Sequence variation in an antibody Fv directed at a YPEB domain protein

The target is a peptidase propeptide and YPEB domain-containing protein from Oceanospirillales. Its binding site spans helices, strands and loops, with hydrophobic patches bordered by charged residues. All structures and binding changes described here are computational predictions, not experimental observations.

Target sequence: MKIRFAFLVMAVGMINQACAGSDITDAQVREWVAEGRIMSFVDIMAANKSRLDGRLLDLEIEQEDDSIVYEVEVLREDGEVREFHIDAASGSVLKEERDD

Starting Fv: VH: EVQLVQSGAEVKKPGASVKVSCKASGYTFTVYVMHWVRQAPGQGLEWIGYIDNFEGKTTYARKFQGRVTMTADTSTSTVYMELSSLRSEDTAVYYCARFEKGLFSGLDYWGQGTLVTVSS VL: DVQVTQSPSSLSASVGDRVTITCRSSQSHVEWIAELFLSWYLHKPGKAPQLLIYEASSRASGVPDRFSGSGSGTDFTLTISSLQPEDFATYYCQQGFEEPYTFGQGTKVEIK

This is the structural model for those sequences.
Amino acid sequence: MKIRFAFLVMAVGMINQACAGSDITDAQVREWVAEGRIMSFVDIMAANKSRLDGRLLDLEIEQEDDSIVYEVEVLREDGEVREFHIDAASGSVLKEERDD
Amino acid sequence: EVQLVQSGAEVKKPGASVKVSCKASGYTFTVYVMHWVRQAPGQGLEWIGYIDNFEGKTTYARKFQGRVTMTADTSTSTVYMELSSLRSEDTAVYYCARFEKGLFSGLDYWGQGTLVTVSS
Amino acid sequence: DVQVTQSPSSLSASVGDRVTITCRSSQSHVEWIAELFLSWYLHKPGKAPQLLIYEASSRASGVPDRFSGSGSGTDFTLTISSLQPEDFATYYCQQGFEEPYTFGQGTKVEIK
């Protein structure tokens, strides 16, 4: 199940808006962080700073079977777009894809 | 090194238009976004809008919608901001500022500013 | 629109003083990443603004250790641990939570 959040990011090329009807809410994410079930995205960024080096284009959180995953898309200095799937509980990068 | 060099001061009459340029150097122009911010005398900083050179997208504050146009010339690494139907309250210093490419929300390099004076 | 309100509007301080400036957002739409979009600037007359803090707490390149930022959700602070002569300026926060990306009204730090 994929769920998108609206993100207010200065100068991003695509903006997703928070809307009613999302299965995962801001309140849900805060609760999961407070319970220690997942890391906050701020902590995810800190743990993966070198790999996530780029302009944030998109950020999604999704529930996949047994786990919660952050999906992060960044624009690198060389113009390449990279997409990362990061385990929200551990902060480990599960998958990295190039735009080629 | 990163530099943003703006065009010189302008004096305009009410109802006219002004076009301010911002020439960028020292970085990959198309990867970054350029914001415009102004400061009127005795006032704080006011956000005008941005142009995203990666996709060509522009976004303007509602207050300026319909009066401002931002364009980019990638061959010269130059961004332009044109403000039309000028009024005396548009008298301000206008800045271009680069959005840092990282995952943070900061305007890390600023142009020197362009004074636009609107007077009858 | 999201409004950000700084407090105080101005203050007088001496070299060596600890200074704290607050920035409060009228609302937060996505609190768990809100700090990613909060930045602080220093502005002196006749100069371009200078980025001090991004992501609420990260110092920009070349910014001295005496500047620190903190906060989350709707409440953020900029602290100058020991004010120096070059720190007398106007300070602005900027929110990136949603367009328009508004600045606070400014806090003028003056020599006592």
């Amino acid at each position: 199940m994929k769920i998108r959040f609206a993100f207010l990011v200065m100068a991003v090329g695509m903006i997703n808006q928070a809307c009613a009807g999302s299965d995962i809410t801001d309140a849900q994410v805060r609760e999961w962080v407070a319970e220690g079930r997942i890391m906050s995205f701020v902590d995810i960024m800190a743990a993966n700073k070198s790999r996530l080096d780029g302009r944030l284009l998109d950020l999604e959180i999704e529930q996949e079977d047994d786990s919660i995953v952050y999906e992060v898309e960044v624009l690198r200095e060389d113009g390449e777009v990279r997409e990362f799937h990061i385990d929200a509980a551990s902060g480990s990068v599960l998958k990295e894809e190039r735009d080629d | 090194e990163v530099q943003l060099v703006q065009s010189g001061a302008e004096v305009k009459k009410p109802g006219a238009s002004v076009k301010v340029s911002c020439k960028a150097s020292g970085y990959t122009f198309t990867v970054y976004v350029m914001h415009w911010v102004r400061q009127a005398p005795g006032q704080g900083l006011e956000w005008i809008g941005y142009i995203d050179n990666f996709e060509g997208k522009t976004t303007y504050a509602r207050k300026f919608q319909g009066r401002v146009t931002m364009t980019a010339d990638t061959s010269t690494s130059t961004v332009y901001m044109e403000l039309s139907s000028l009024r005396s309250e548009d008298t301000a210093v206008y800045y271009c500022a680069r959005f840092e490419k990282g995952l943070f929300s900061g305007l890390d390099y600023w142009g020197q500013g362009t004074l636009v004076t609107v007077s009858s | 629109d999201v409004q950000v309100t700084q407090s105080p509007s101005s203050l007088s301080a001496s070299v060596g003083d600890r200074v704290t400036i607050t920035c409060r957002s009228s609302q937060s739409h996505v609190e768990w990443i809100a700090e990613l979009f909060l930045s602080w600037y220093l502005h002196k007359p006749g100069k371009a603004p200078q980025l001090l803090i991004y992501e609420a707490s990260s110092r920009a390149s070349g910014v001295p250790d005496r500047f620190s930022g903190s906060g989350s959700g709707t409440d953020f602070t900029l602290t100058i641990s020991s004010l120096q002569p070059e720190d007398f300026a106007t300070y602005y926060c900027q929110q990136g939570f949603e367009e328009p990306y508004t600045f606070g009204q400014g806090t003028k730090v003056e020599i006592k």

Numbering is sequential along each chain, without an antibody numbering scheme. Initially, the heavy chain meets the target around strand residues Arg55 and Leu75 and the acidic loop residues Asp53 and Glu77. The light chain's CDR-L1 loop covers a patch that includes target Val29, Phe41, Leu59 and Tyr70. Each variant is built from and compared with the current lead, at first the starting Fv.

The first variant combines heavy-chain V31W and E55T. The valine rests against target Leu75 and Glu77, while the glutamate has no stable contact. The pair is predicted to destabilize the complex. No reliable pose emerges, so crowding by the bulky tryptophan is only a possibility.

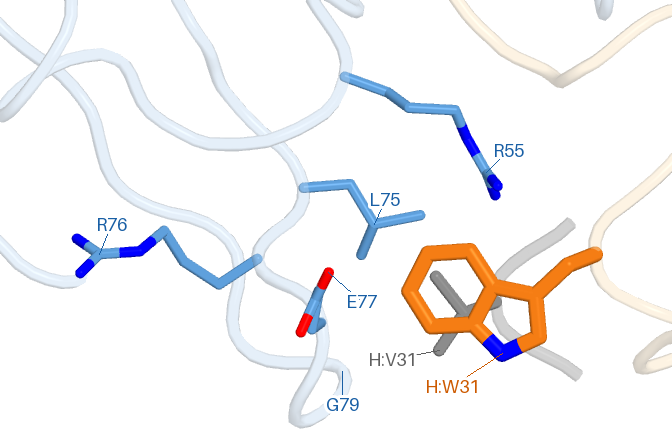
Heavy-chain V31W near target Leu75 and Glu77, with the old side chain gray, the new one orange and target residues blue. The close-ups each come from a single predicted structure, whose polar contacts are dashed; the discussion ignores those that don't recur across predictions.

Heavy-chain E100G and S105G remove two CDR-H3 side chains, neither in steady contact with the target. This variant is predicted to bind more tightly and becomes the current lead. The glycines make no lasting contacts either, but heavy-chain Thr28 gains a hydrogen bond to the backbone of target Glu77, against which heavy-chain Lys101 no longer packs. Heavy-chain Leu103 trades target Leu52 and Gly54 for Phe41. The loop may settle more easily, or benefit from shedding a negative charge against an acidic target.

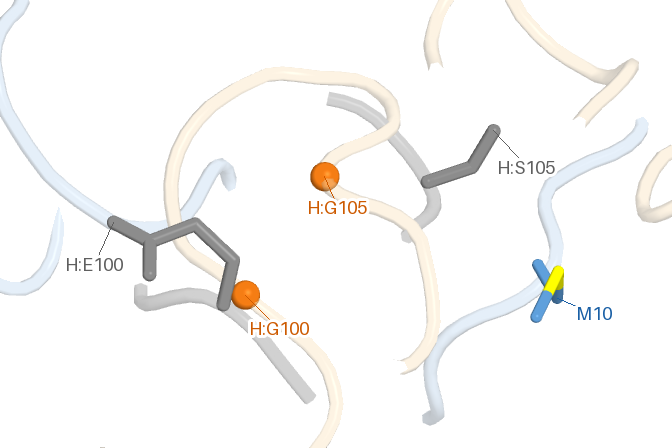
Heavy-chain E100G and S105G, shown with target Met10.

Next, heavy-chain D52N is paired with light-chain G96E. The aspartate forms a salt bridge with target Arg55, whereas the glycine has no regular partner. The result is a large predicted loss. The complex cannot be modelled with confidence, but neutralizing the aspartate is a plausible cause, since an amide cannot replace an ion pair. The added glutamate may also contribute.

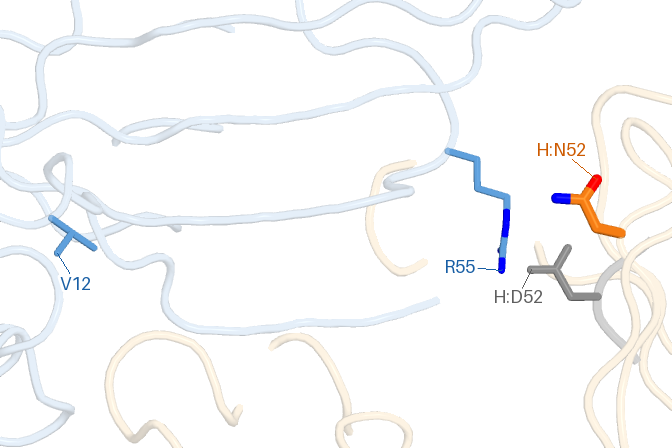
Heavy-chain D52N with target Arg55 and Val12.

Heavy-chain Y32K and L107M replace a tyrosine that hydrogen-bonds to and lies against target Glu77, and a leucine without steady contact. The variant is expected to be a weaker binder. Lysine forms a salt bridge with target Glu77, but the pose shifts: heavy-chain Gly102 loses its backbone bond to target Gly54, and light-chain Trp32 leaves target Phe41. An exposed ion pair may be poor compensation for a ring that both packs and hydrogen-bonds.

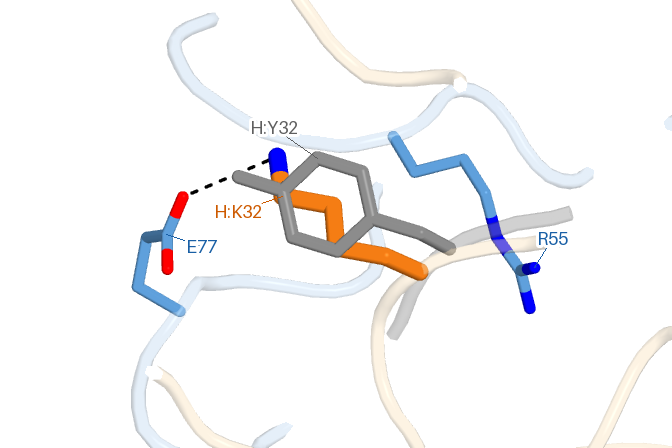
Heavy-chain Y32K with target Glu77 and Arg55.

Heavy-chain T58I is tried with light-chain E31V. The threonine does not engage the target, and in the current lead the glutamate only grazes target Arg30. The combination is superior by the score and is carried forward. In a shifted pose, the isoleucine remains unengaged and the valine brushes target Asp26 and Arg30. Such light contacts explain little, although removing a carboxylate near target Asp26 could relieve repulsion.

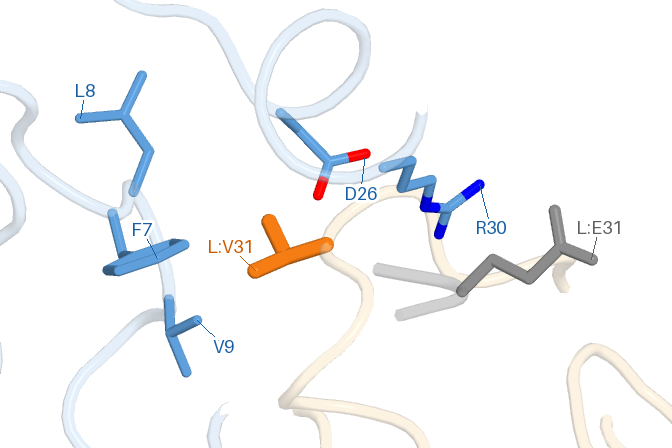
Light-chain E31V near target Asp26 and Arg30, with the old binder overlaid on the new pose.

Another variant joins heavy-chain V33D, F54Y and G100E to light-chain E99S. The valine skims target Arg55, the phenylalanine sits on target Leu57, Leu75 and Val81, and the other two lack stable contacts. Binding is predicted to be far weaker, and no dependable pose is found. Restoring the CDR-H3 glutamate may undo part of the earlier gain, but the four effects cannot be separated.

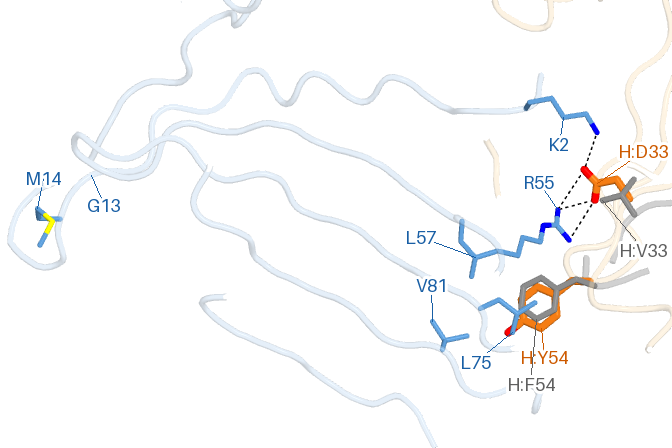
Heavy-chain F54Y and V33D with target Arg55, Leu57, Leu75 and Val81.

Heavy-chain T28Q and G102D alter two hydrogen-bonding sites. The threonine bonds to both backbone and side chain of target Glu77, and the glycine pairs backbone to backbone with target Gly54 and Leu56. A predicted loss follows. Both sets of bonds disappear, leaving glancing contacts. Glutamine may be too long for its site, and aspartate probably hinders the close approach that glycine allows.

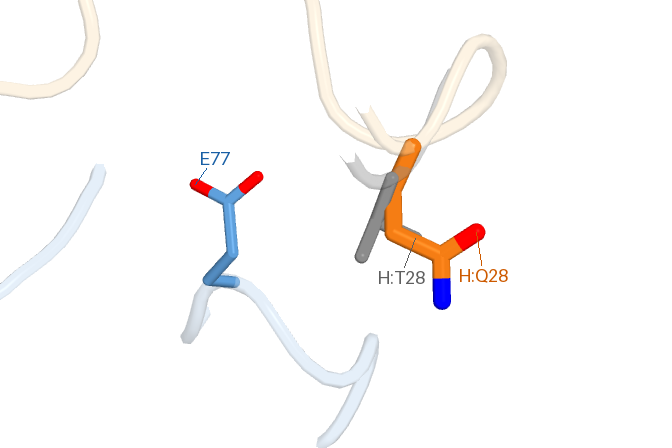
Heavy-chain T28Q beside target Glu77.

Heavy-chain T28R changes the same threonine, alongside light-chain H29D, where the histidine has a backbone-mediated hydrogen bond with target Arg30. This variant is inferior by the score. Arginine retains a bond to the backbone of target Glu77 and reaches Asp78, but loses the threonine's other bonds. Aspartate gives up target Arg30 and lies near Asp26, where like charges may repel.

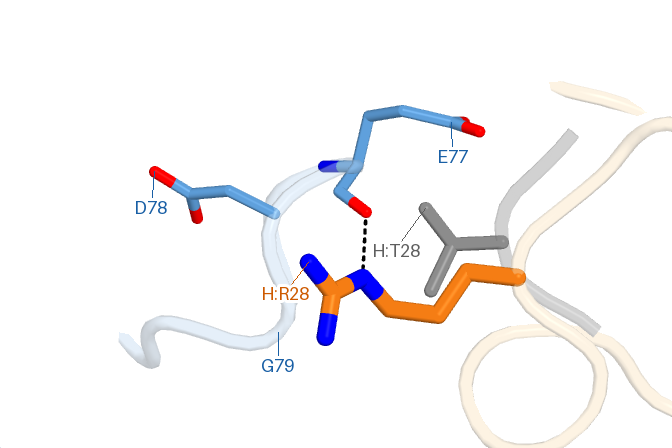
Heavy-chain T28R with target Glu77, Asp78 and Gly79.

Heavy-chain T28N, E55S and F99M are then combined with light-chain V31G. The threonine holds target Glu77, the glutamate and phenylalanine have no steady partners, and the valine lightly touches target Asp26 and Arg30. Together the mutations are predicted to stabilize the complex, and the variant becomes the current lead. As the pose shifts, asparagine keeps backbone-mediated bonds with target Glu77, serine grazes target Phe7, and the glycine backbone bonds to target Arg30. That new bond and the removal of another acid may both help, though neither is tested alone.

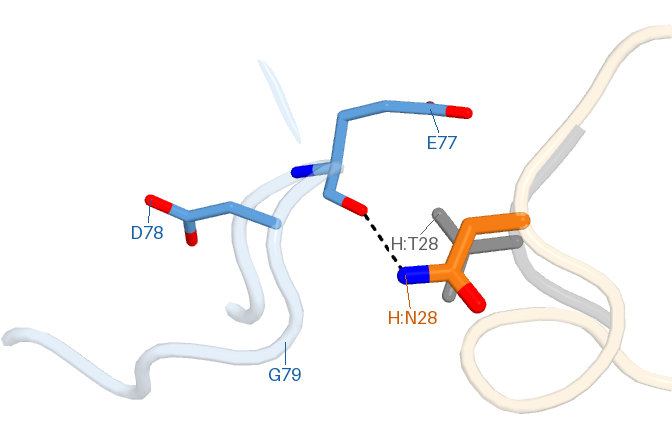
Heavy-chain T28N with target Glu77, Asp78 and Gly79.

In CDR-H3, heavy-chain G102Q and L103W replace the glycine bonded to target Gly54 and Leu56 and the leucine resting on Leu56. The variant is predicted to bind more weakly. Tryptophan spreads over target Ala6, Leu56 and Leu59, but glutamine makes none of the glycine's backbone bonds. The broader hydrophobic contact apparently fails to offset the lost pairing.

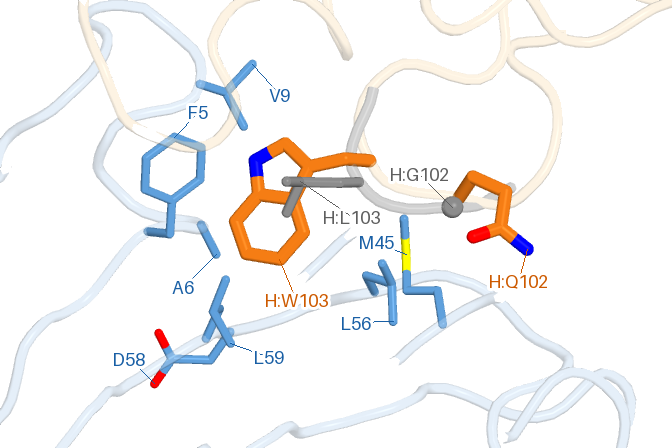
Heavy-chain G102Q and L103W with target Ala6, Met45, Leu56 and Leu59.

Heavy-chain N28K, V33D, S55I and F104Y come next. The asparagine bonds to target Glu77, the valine and serine have marginal contacts with target Arg55 and Phe7 respectively, and the phenylalanine has none that persists. The set is predicted to destabilize the complex. Aspartate gains a salt bridge with target Arg55, lysine moves to target Asp78 and Gly79, and the other two are unengaged. Releasing target Glu77 may cost more than the new ion pair returns.

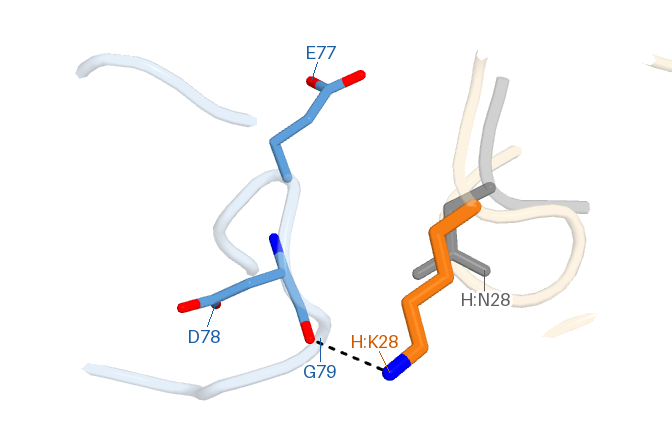
Heavy-chain N28K with target Glu77, Asp78 and Gly79.

Heavy-chain N28T and F54Y exchange the asparagine at target Glu77 for the original threonine and add a hydroxyl to the ring lying on target Phe7 and Leu75. Predicted binding is essentially unchanged, and the current lead stays. Threonine recovers its fuller bonding with target Glu77, while tyrosine keeps only Leu75. Either both mutations are tolerated or their effects cancel.

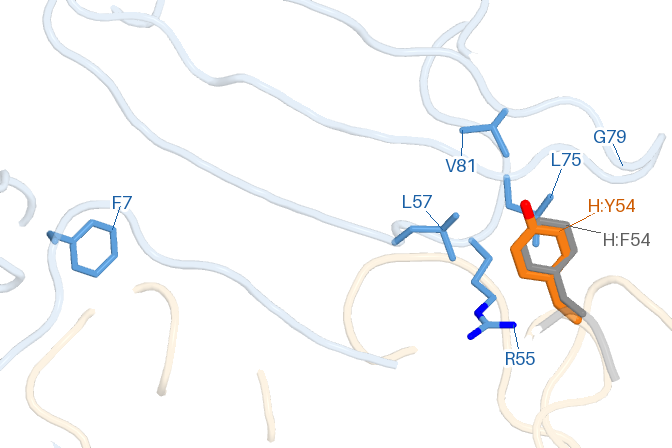
Heavy-chain F54Y with target Phe7, Leu57, Leu75 and Val81.

Heavy-chain N28Y, Y32I and K101Y accompany light-chain Y101V. The first two original residues hydrogen-bond to target Glu77, the lysine forms a salt bridge with target Asp53, and the light-chain tyrosine has no stable contact. This variant is expected to be a much weaker binder. The new tyrosines both lie against target Glu77, the isoleucine is out of steady contact, and the valine skims target Val12. The hydrogen bonds and salt bridge are gone, which suggests that packing alone serves these acidic loops poorly.

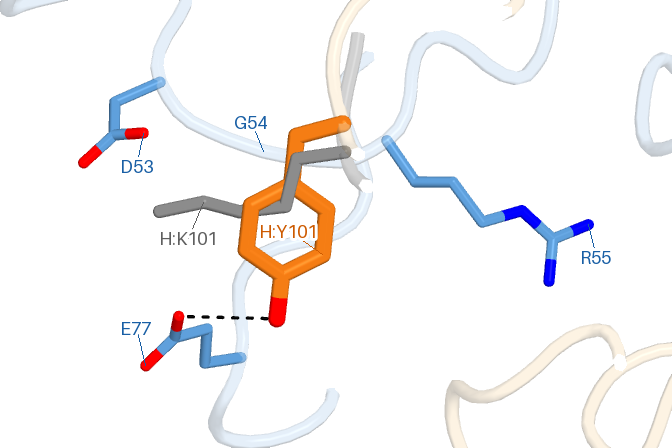
Heavy-chain K101Y with target Asp53, Gly54, Arg55 and Glu77.

Heavy-chain V31Y and Y32K alter neighbors in CDR-H1. The valine touches target Leu75 and bonds through its backbone to Arg55, while the tyrosine holds target Glu77. The predicted loss is large. The new ring extends to target Glu77, Asp78 and Gly79, and lysine again forms its salt bridge, but the pose shifts and heavy-chain Asn28 loses a bond to target Glu77. Added bulk may displace the loop and compound the loss of the original tyrosine.

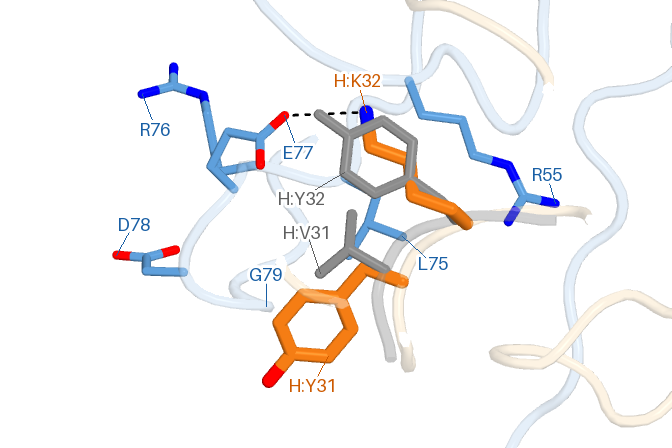
Heavy-chain V31Y and Y32K with target Arg55, Leu75, Glu77 and Asp78.

Heavy-chain V31T changes that same valine on target Leu75, and light-chain V30Q replaces one that brushes target Asp26 and Arg30. The variant is about level by the score and is not adopted. Threonine preserves the contacts with target Arg55 and Leu75, probably because it resembles valine in size and branching. Glutamine adds a backbone-mediated bond with target Arg30, without evident net benefit.

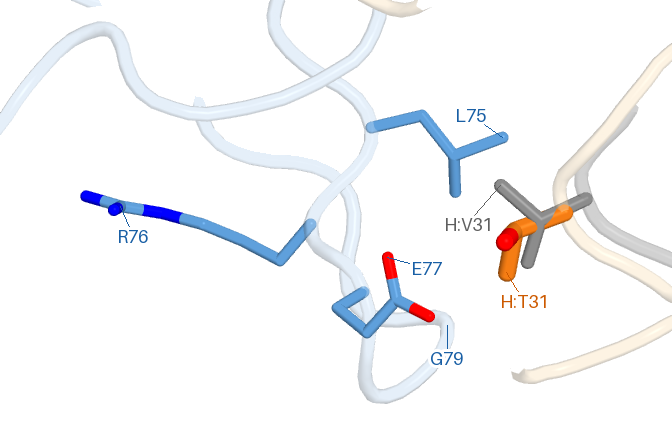
Heavy-chain V31T with target Leu75, Arg76 and Glu77.

Heavy-chain G102E and F104N replace the glycine paired with target Gly54 and Leu56 and a phenylalanine with no regular partner. Weaker binding is predicted. The pose moves, and neither new residue holds a contact. As with aspartate and glutamine in place of this glycine, the backbone bonds vanish, making their loss the likeliest shared cause.

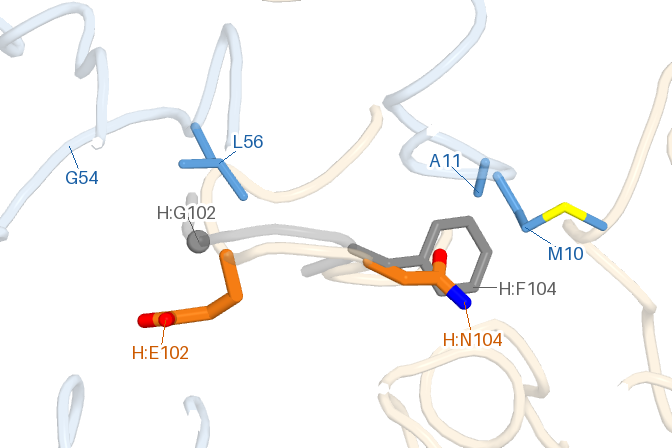
Heavy-chain G102E and F104N with target Met10, Ala11, Gly54 and Leu56.

The best design overall carries heavy-chain T28N, E55S, T58I, F99M, E100G and S105G, with light-chain E31G reached by way of valine. It is predicted to bind far more tightly than the starting Fv, and its interface is modelled with confidence.

Final Fv: VH: EVQLVQSGAEVKKPGASVKVSCKASGYNFTVYVMHWVRQAPGQGLEWIGYIDNFSGKITYARKFQGRVTMTADTSTSTVYMELSSLRSEDTAVYYCARMGKGLFGGLDYWGQGTLVTVSS VL: DVQVTQSPSSLSASVGDRVTITCRSSQSHVGWIAELFLSWYLHKPGKAPQLLIYEASSRASGVPDRFSGSGSGTDFTLTISSLQPEDFATYYCQQGFEEPYTFGQGTKVEIK

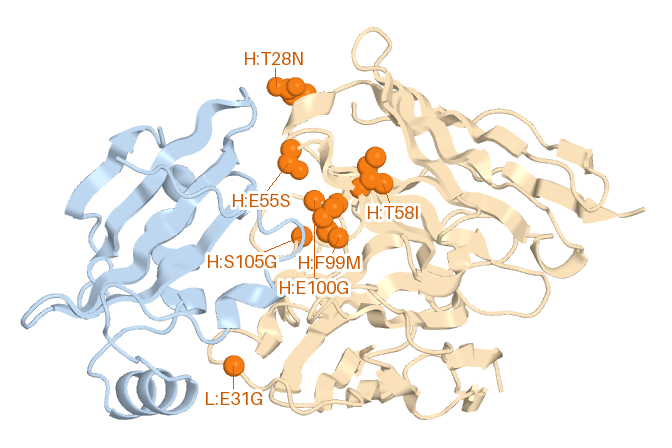
The final complex, with the target pale blue, the binder pale orange and side chains that differ from the start as orange spheres.

The predictions favor specific polar partners for the target's charges: heavy-chain Asp52 for target Arg55, heavy-chain Lys101 for target Asp53, and, for target Glu77, heavy-chain Tyr32 together with asparagine or threonine at heavy-chain position 28. They also favor glycine at heavy-chain position 102 for backbone pairing and, over target Leu75, a small branched residue at heavy-chain position 31 and an aromatic ring at 54. Light-chain Trp32, Ile33 and Leu36 supply hydrophobic contact and light-chain Glu35 pairs with target Arg30, although none of these is varied.

Because the mutations come in groups, these preferences remain inferences. Still, every predicted gain removes a glutamate that makes little or no target contact. The predictions therefore argue against unpartnered acidic side chains, and against long or bulky replacements that gain packing or an ion pair at the expense of existing hydrogen bonds.